# Side-chain recognition between a minibinder and Gfh1

Gfh1 is a bacterial transcription inhibitor that acts on RNA polymerase. The site considered here spans a face of its helices and a neighbouring surface of strands and loops, where nonpolar and charged side chains mingle.

Target sequence: MAREVKLTKAGYERLMQQLERERERLQEATKILQELMESSDDYDDSGLEAAKQEKARIEARIDSLEDILSRAVILEEGSGEVIGLGSVVELEDPLSGERLSVQVVSPAEANVLDTPMKISDASPMGKALLGHRVGDVLSLDTPKGKREFRVVAIHG

Starting minibinder, 85 residues: SDMAKRIKEYIIDAILAYPGADGIKVDITDEMSVEELAKVFISLLDGIIELHKDGDGEMAVIAMNAEEAKEQFKEEVEKWLKENN

Backbone model:
């Protein structure tokens, strides 16, 4: 049963751009494979097999992106009362005062290098955040030990 | 030093941000260099990629995103190393 994939507008646009990049890579991979098939002796099978595998990998990535995008529903801005999918959440370590901003997203949008960092709703942090409100304190296990976070703001 | 702090944060954040990444064992210490921390983070991203690359739907996209993040990070660290050595 196909499940809707809820994406932010920016996430949808990023996945569309990624799909276009993969389609370009497929054209190039197909051209390389064709040239190898036309010019290869039977004795150079390793290059031909690598080209076939690369093309197949690109095709699989395209299939996955097309599937997600066909099921995509753009998230509407929330009320900001309760952390949900799409929420941008500001957190503070109550002992150090250190601030962290994250956005809770579907797994397809997760990216630790984004600003704000995009965390999956299925990840440890995403699971811990969902359903909470401003003022709540959460505890998470990290490699450095337990960290506590207070929810200071929720945006849409 | 600032880069070392930033990479430590990336490592902790990635464990918390990606499904299943909390099952990947990671050790970091205050004595680690930028290069040592970068290798740890790249290894963590490789682990996240391996967890998801053979899945379909959203799992395959997680692996693709982690691959892009890995390449972006490598460029960032290489630039930093050139500017500080």
């Amino acid at each position: 049963m196909a499940r809707e994939v809820k994406l932010t507008k920016a996430g949808y646009e990023r996945l569309m751009q990624q799909l276009e990049r993969e389609r370009e890579r497929l054209q190039e991979a197909t051209k390389i494979l064709q040239e190898l098939m036309e010019s290869s002796d039977d004795y150079d099978d390793s290059g031909l097999e690598a080209a076939k595998q690369e093309k197949a990998r690109i095709e699989a990535r395209i299939d996955s992106l097309e599937d997600i995008l066909s099921r995509a529903v753009i998230l509407e801005e929330g009320s900001g009362e309760v952390i949900g999918l799409g929420s941008v959440v500001e957190l503070e370590d109550p002992l150090s005062g250190e601030r962290l901003s994250v956005q809770v997203v579907s797994p397809a949008e997760a990216n630790v290098l984004d600003t704000p960092m995009k965390i999956s709703d299925a990840s440890p942090m995403g699971k811990a955040l969902l359903g909470h409100r401003v003022g709540d304190v959460l505890s998470l296990d990290t490699p450095k030990g337990k960290r506590e976070f207070r929810v200071v703001a929720i945006h849409g | 030093s600032d880069m070392a702090k930033r990479i430590k944060e990336y490592i902790i954040d990635a464990i918390l941000a990606y499904p299943g990444a909390d099952g990947i064992k990671v050790d970091i210490t205050d004595e680690m260099s930028v290069e040592e921390l970068a290798k740890v983070f790249i290894s963590l991203l490789d682990g996240i990629i391996e967890l998801h690359k053979d899945g379909d739907g959203e799992m395959a996209v997680i692996a693709m995103n982690a691959e892009e993040a890995k390449e972006q990070f490598k460029e960032e660290v290489e630039k930093w190393l050139k500017e500080n050595n």

All structures and binding outcomes described here come from computation, and none has been measured. Each variant is compared with its parent, the best design up to that point. Edits always refer to binder residues.

## Helix 3 and the end of helix 1

With G57P, in binder helix 3, predicted binding is improved. Glycine only grazes S64 and I68 on a target helix, whereas proline rests against both and against target D67. Its ring probably supplies packing surface and may steady the backbone. Elsewhere, binder E67 gains a salt bridge with target R61, and binder F41 leaves target L113. This variant becomes the parent.

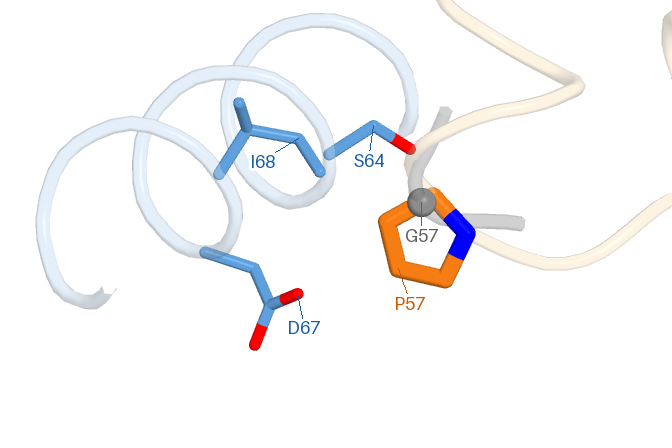
G57P, with the old residue in gray, the new one in orange, and target S64, D67 and I68 in blue. Only one of the repeated predictions is pictured each time, with dashes for its possible hydrogen bonds; the description keeps to bonds found in a majority of the models.

Computed binding goes down with L16Y/P57K. In helix 1, tyrosine reaches target L140 and T142 but lacks leucine's backbone hydrogen bond with target M125. Lysine forms a salt bridge with target D63 while giving up target I68. Either loss could outweigh the new contacts, and the parent stays.

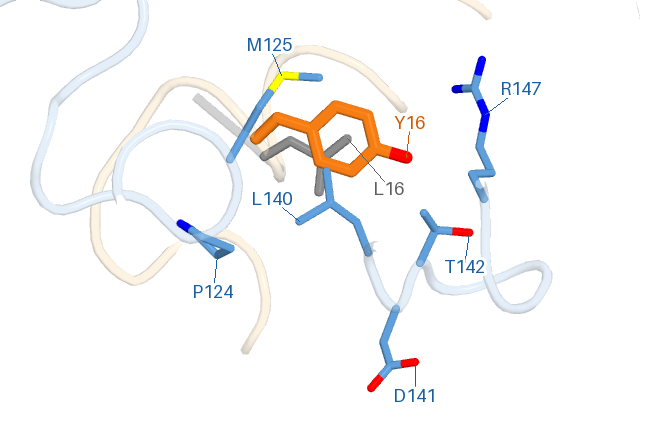
L16Y beside target M125, L140 and T142.

P57I/Q72H changes two sites in helix 3, and predicted binding is greatly reduced. Isoleucine meets the same target residues as proline, and histidine lies against target L113 as glutamine does. Target I68 trades binder E58 for V61, but the contacts do not explain so large a drop.

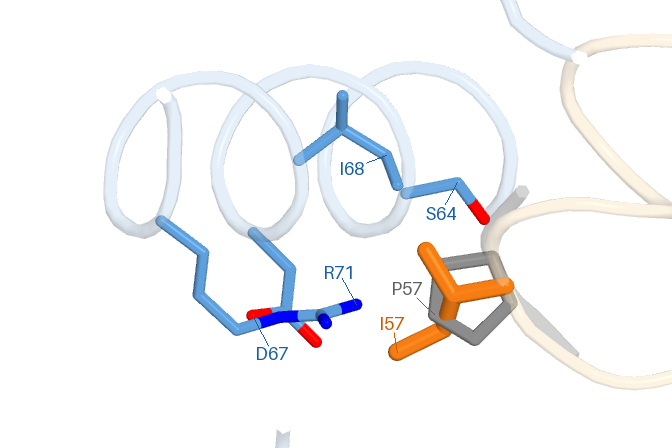
P57I near target S64, D67 and I68.

## Where helix 1 turns into a loop

Y18V, in the loop after helix 1, sends computed binding down. The parent's tyrosine lies across target A110 and V112 and hydrogen-bonds to the V112 backbone. Valine only brushes target V112, S123 and P124. It seems too short for this loop, and it has no hydroxyl to offer.

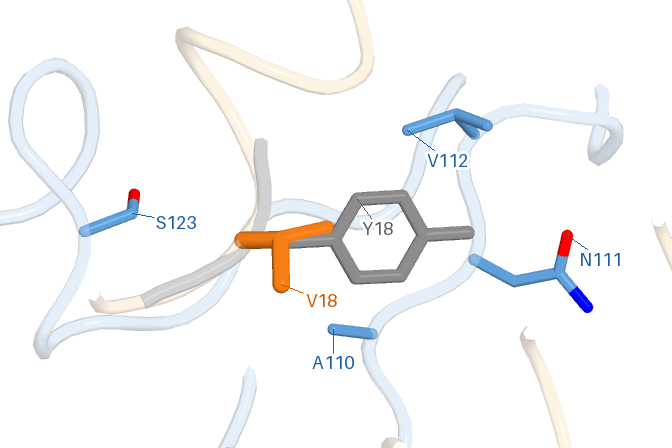
Y18V with target A110, N111 and V112.

Predicted binding is also reduced by Y18H. Histidine keeps an aromatic ring, yet it merely skims target A110 and V112, and the hydrogen bond disappears. A polar ring alone appears insufficient without tyrosine's reach, so Y18 is retained.

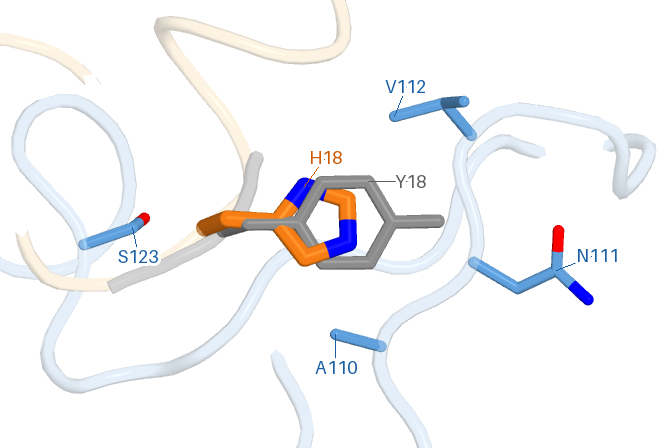
Y18H with target A110, V112 and S123.

When L16Y is made alone, computed binding goes down. Tyrosine keeps the packing against target M125 and adds target T142, but the backbone hydrogen bond with M125 is again absent, and binder I12 leaves target K144. The larger ring may push the main chain out of position. This edit is therefore unfavorable even without P57K.

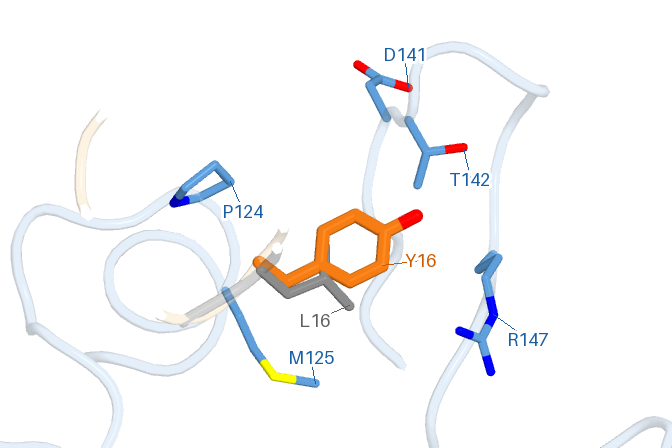
L16Y near target P124, M125 and T142.

For A17Y, predicted binding is sharply reduced. Alanine nestles against target I119 while its backbone hydrogen-bonds to that of target S120. The variant cannot be placed reliably on the target, so its contacts are unknown. The likely difficulty is that a large ring has no room where the two backbones approach so closely.

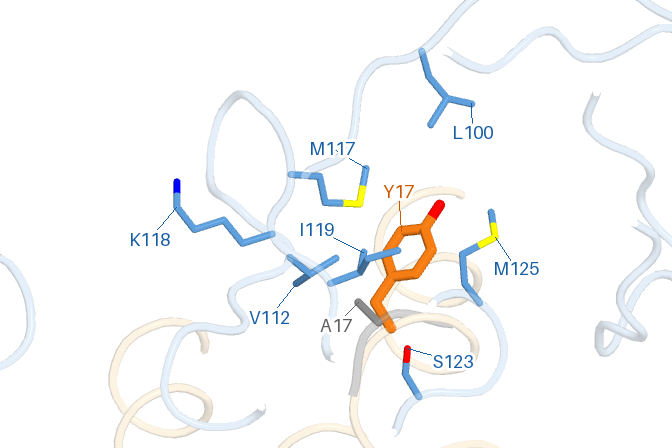
A17Y among target M117, I119 and M125.

## The packing faces of helices 1 and 3

The pair P57Q/A69L brings computed binding down. Glutamine keeps only target D67 from proline's partners, while leucine touches target L113 as alanine does. Binder Y18 gains a hydrogen bond to the backbone of target A110, evidently without compensating. Poorer packing at position 57 is a plausible cause, though the added bulk at 69 may contribute.

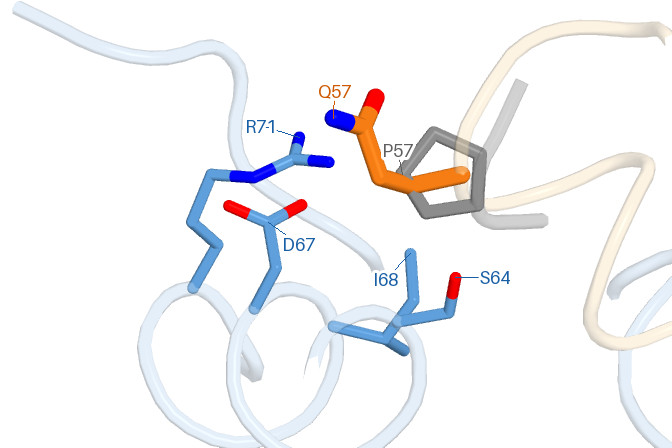
P57Q beside target S64, D67 and I68.

Predicted binding is reduced with A14L, in helix 1. Alanine sits snugly on target V112, but leucine makes only glancing contact, although binder F41 now meets target V112 and L113. A small side chain seems to fit this spot better than a larger, more hydrophobic one.

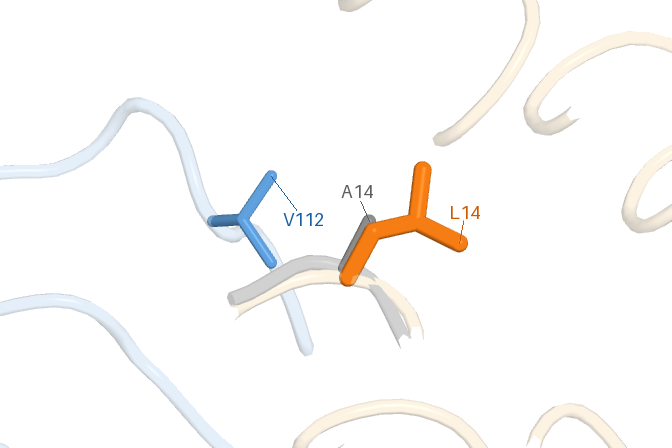
A14L next to target V112.

With M64Q, in helix 3, computed binding goes down steeply. Methionine lies along target R61 and L65, and glutamine retains only R61. The salt bridges from binder E67 to target R61 and from binder E68 to target R21 also vanish. A polar amide is probably a poor partner for leucine, and losing that contact may loosen the neighbouring pairs.

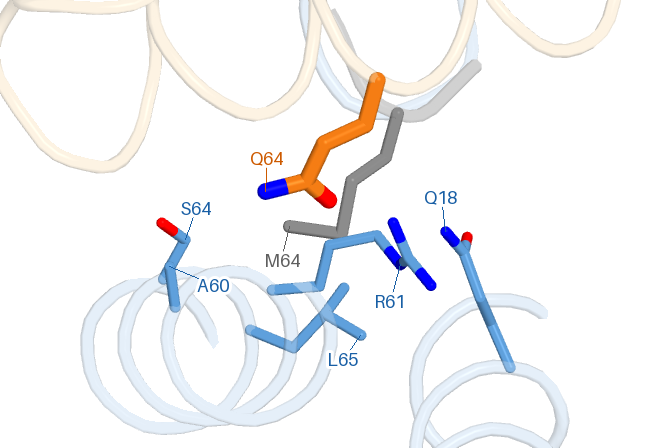
M64Q with target Q18, R61 and L65.

With D13M, in helix 1, predicted binding is greatly improved. Aspartate holds a charge against nonpolar target V112 and M117, whereas methionine extends among target L100, M117 and M125. It presumably fills this hydrophobic patch while avoiding the cost of stripping water from a carboxylate. Salt bridges also appear from binder K5 to target E98 and from binder E9 to target R147. D13M joins G57P in the parent.

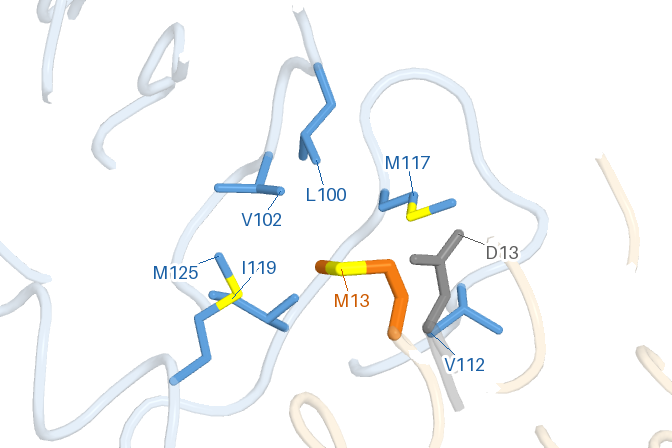
D13M among target L100, M117 and M125.

## Hydrogen bonds to the target backbone

Y18N drives computed binding far down. In the new parent, tyrosine covers target A110, N111 and V112 and still bonds to the V112 backbone. Asparagine loses that bond and scarcely reaches the target. As with valine and histidine, a shorter side chain seems unable to span the gap, even one that can form hydrogen bonds.

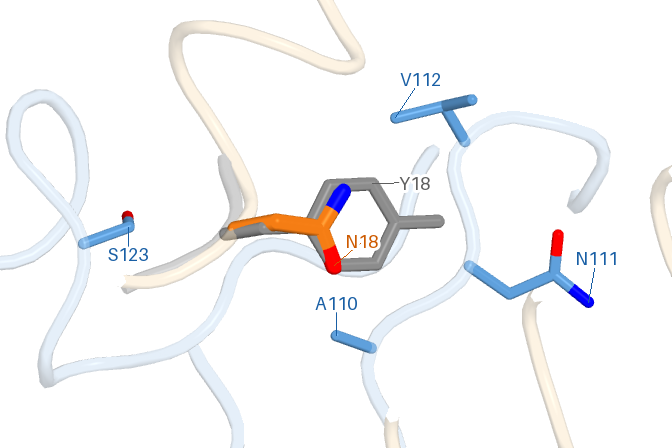
Y18N near target A110, N111 and V112.

Predicted binding is strongly reduced for M64D/N65Y, in helix 3. Aspartate hydrogen-bonds to target Q18 but abandons methionine's packing against target R61 and L65. Tyrosine leans on target R14, A108 and E109, replacing asparagine's hydrogen bonds to R14 and the A108 backbone. Binder Y18 also loses its bond to target V112. The result echoes M64Q, but the two edits' shares cannot be separated.

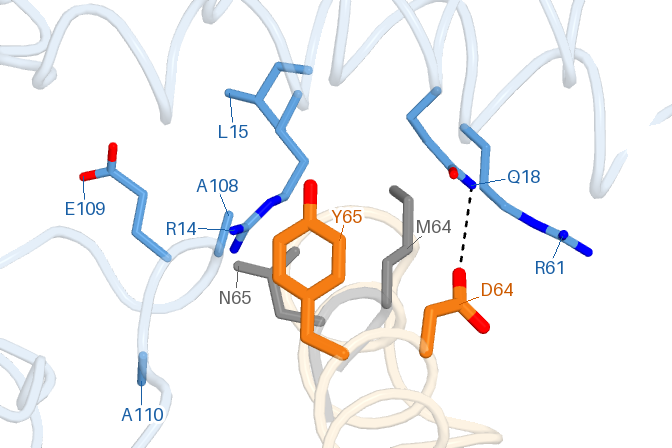
M64D/N65Y with target R14, Q18, R61 and A108.

## Binder loops and the contact with target P107

Computed binding goes up with I28F/I62L. In the binder loop, phenylalanine keeps isoleucine's contact with target K144 and adds a backbone hydrogen bond to it, while binder D30 loses its salt bridge to that lysine. In helix 3, leucine takes over the contact with target P107. Binder L16 also gains target T142 and F149, suggesting a closer fit nearby. Neither edit is tested alone, and both pass into the parent.

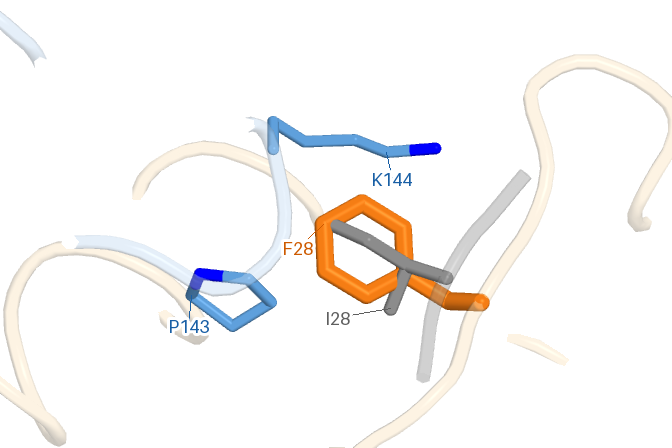
I28F beside target P143 and K144.

D22R leaves predicted binding essentially unchanged. Both side chains rest on target P124, and no other contact shifts. Charge seems to matter little at this loop position, and the parent keeps aspartate.

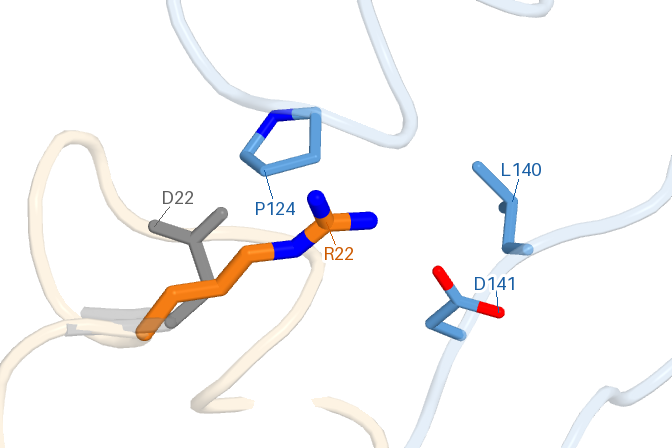
D22R near target P124, L140 and D141.

With D30M/L62Y, computed binding goes down by a wide margin. The loop aspartate has only a marginal contact with target K144, and methionine finds no lasting partner. Tyrosine still meets target P107, but binder A14 and F41 leave target V112, and binder E58 leaves target V5. The ring may wedge the surfaces apart, although an effect of D30M cannot be excluded.

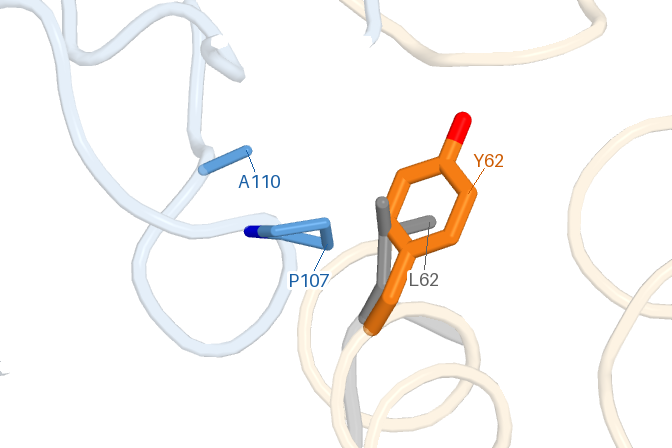
L62Y beside target P107 and A110.

## The interface as a whole

The best design overall carries D13M/I28F/G57P/I62L. Its predicted binding is greatly improved over the start, and its interface is modelled with confidence.

Final sequence: SDMAKRIKEYIIMAILAYPGADGIKVDFTDEMSVEELAKVFISLLDGIIELHKDGDPEMAVLAMNAEEAKEQFKEEVEKWLKENN

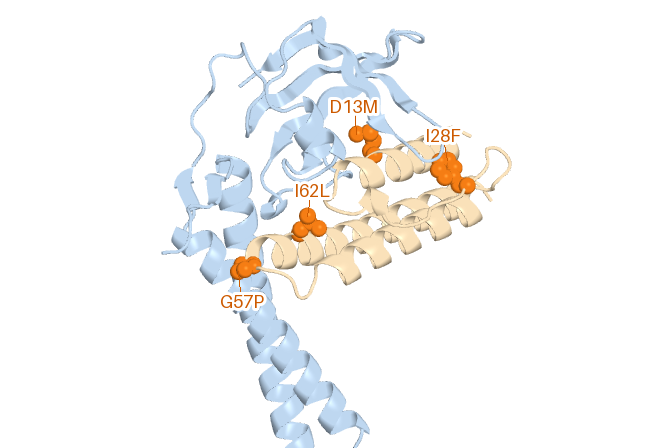
The final complex, with the target in pale blue, the binder in pale orange, and side chains that differ from the start as orange spheres.

In binder helix 1, the predictions favor a flexible nonpolar side chain at position 13, reaching target L100, M117 and M125. They prefer alanine at 14 and 17 and leucine at 16, where backbone hydrogen bonds accompany close packing. Position 18 calls for tyrosine, which both covers the target loop and bonds to the backbone of V112.

In helix 3, they favor proline at 57 and methionine at 64 against the target helix, with binder E67 and E68 facing target arginines. Leucine at 62 and phenylalanine at loop position 28 are supported only as a pair. N65 appears worth keeping for its hydrogen bonds, though it is never changed alone, while position 22 accepts either aspartate or arginine.

The predictions argue against extra bulk at 14, 16 and 17, shorter side chains at 18, and polar replacements at 64. They favor matching side-chain size to the available space, and adding contacts where the existing hydrogen bonds to the target backbone survive.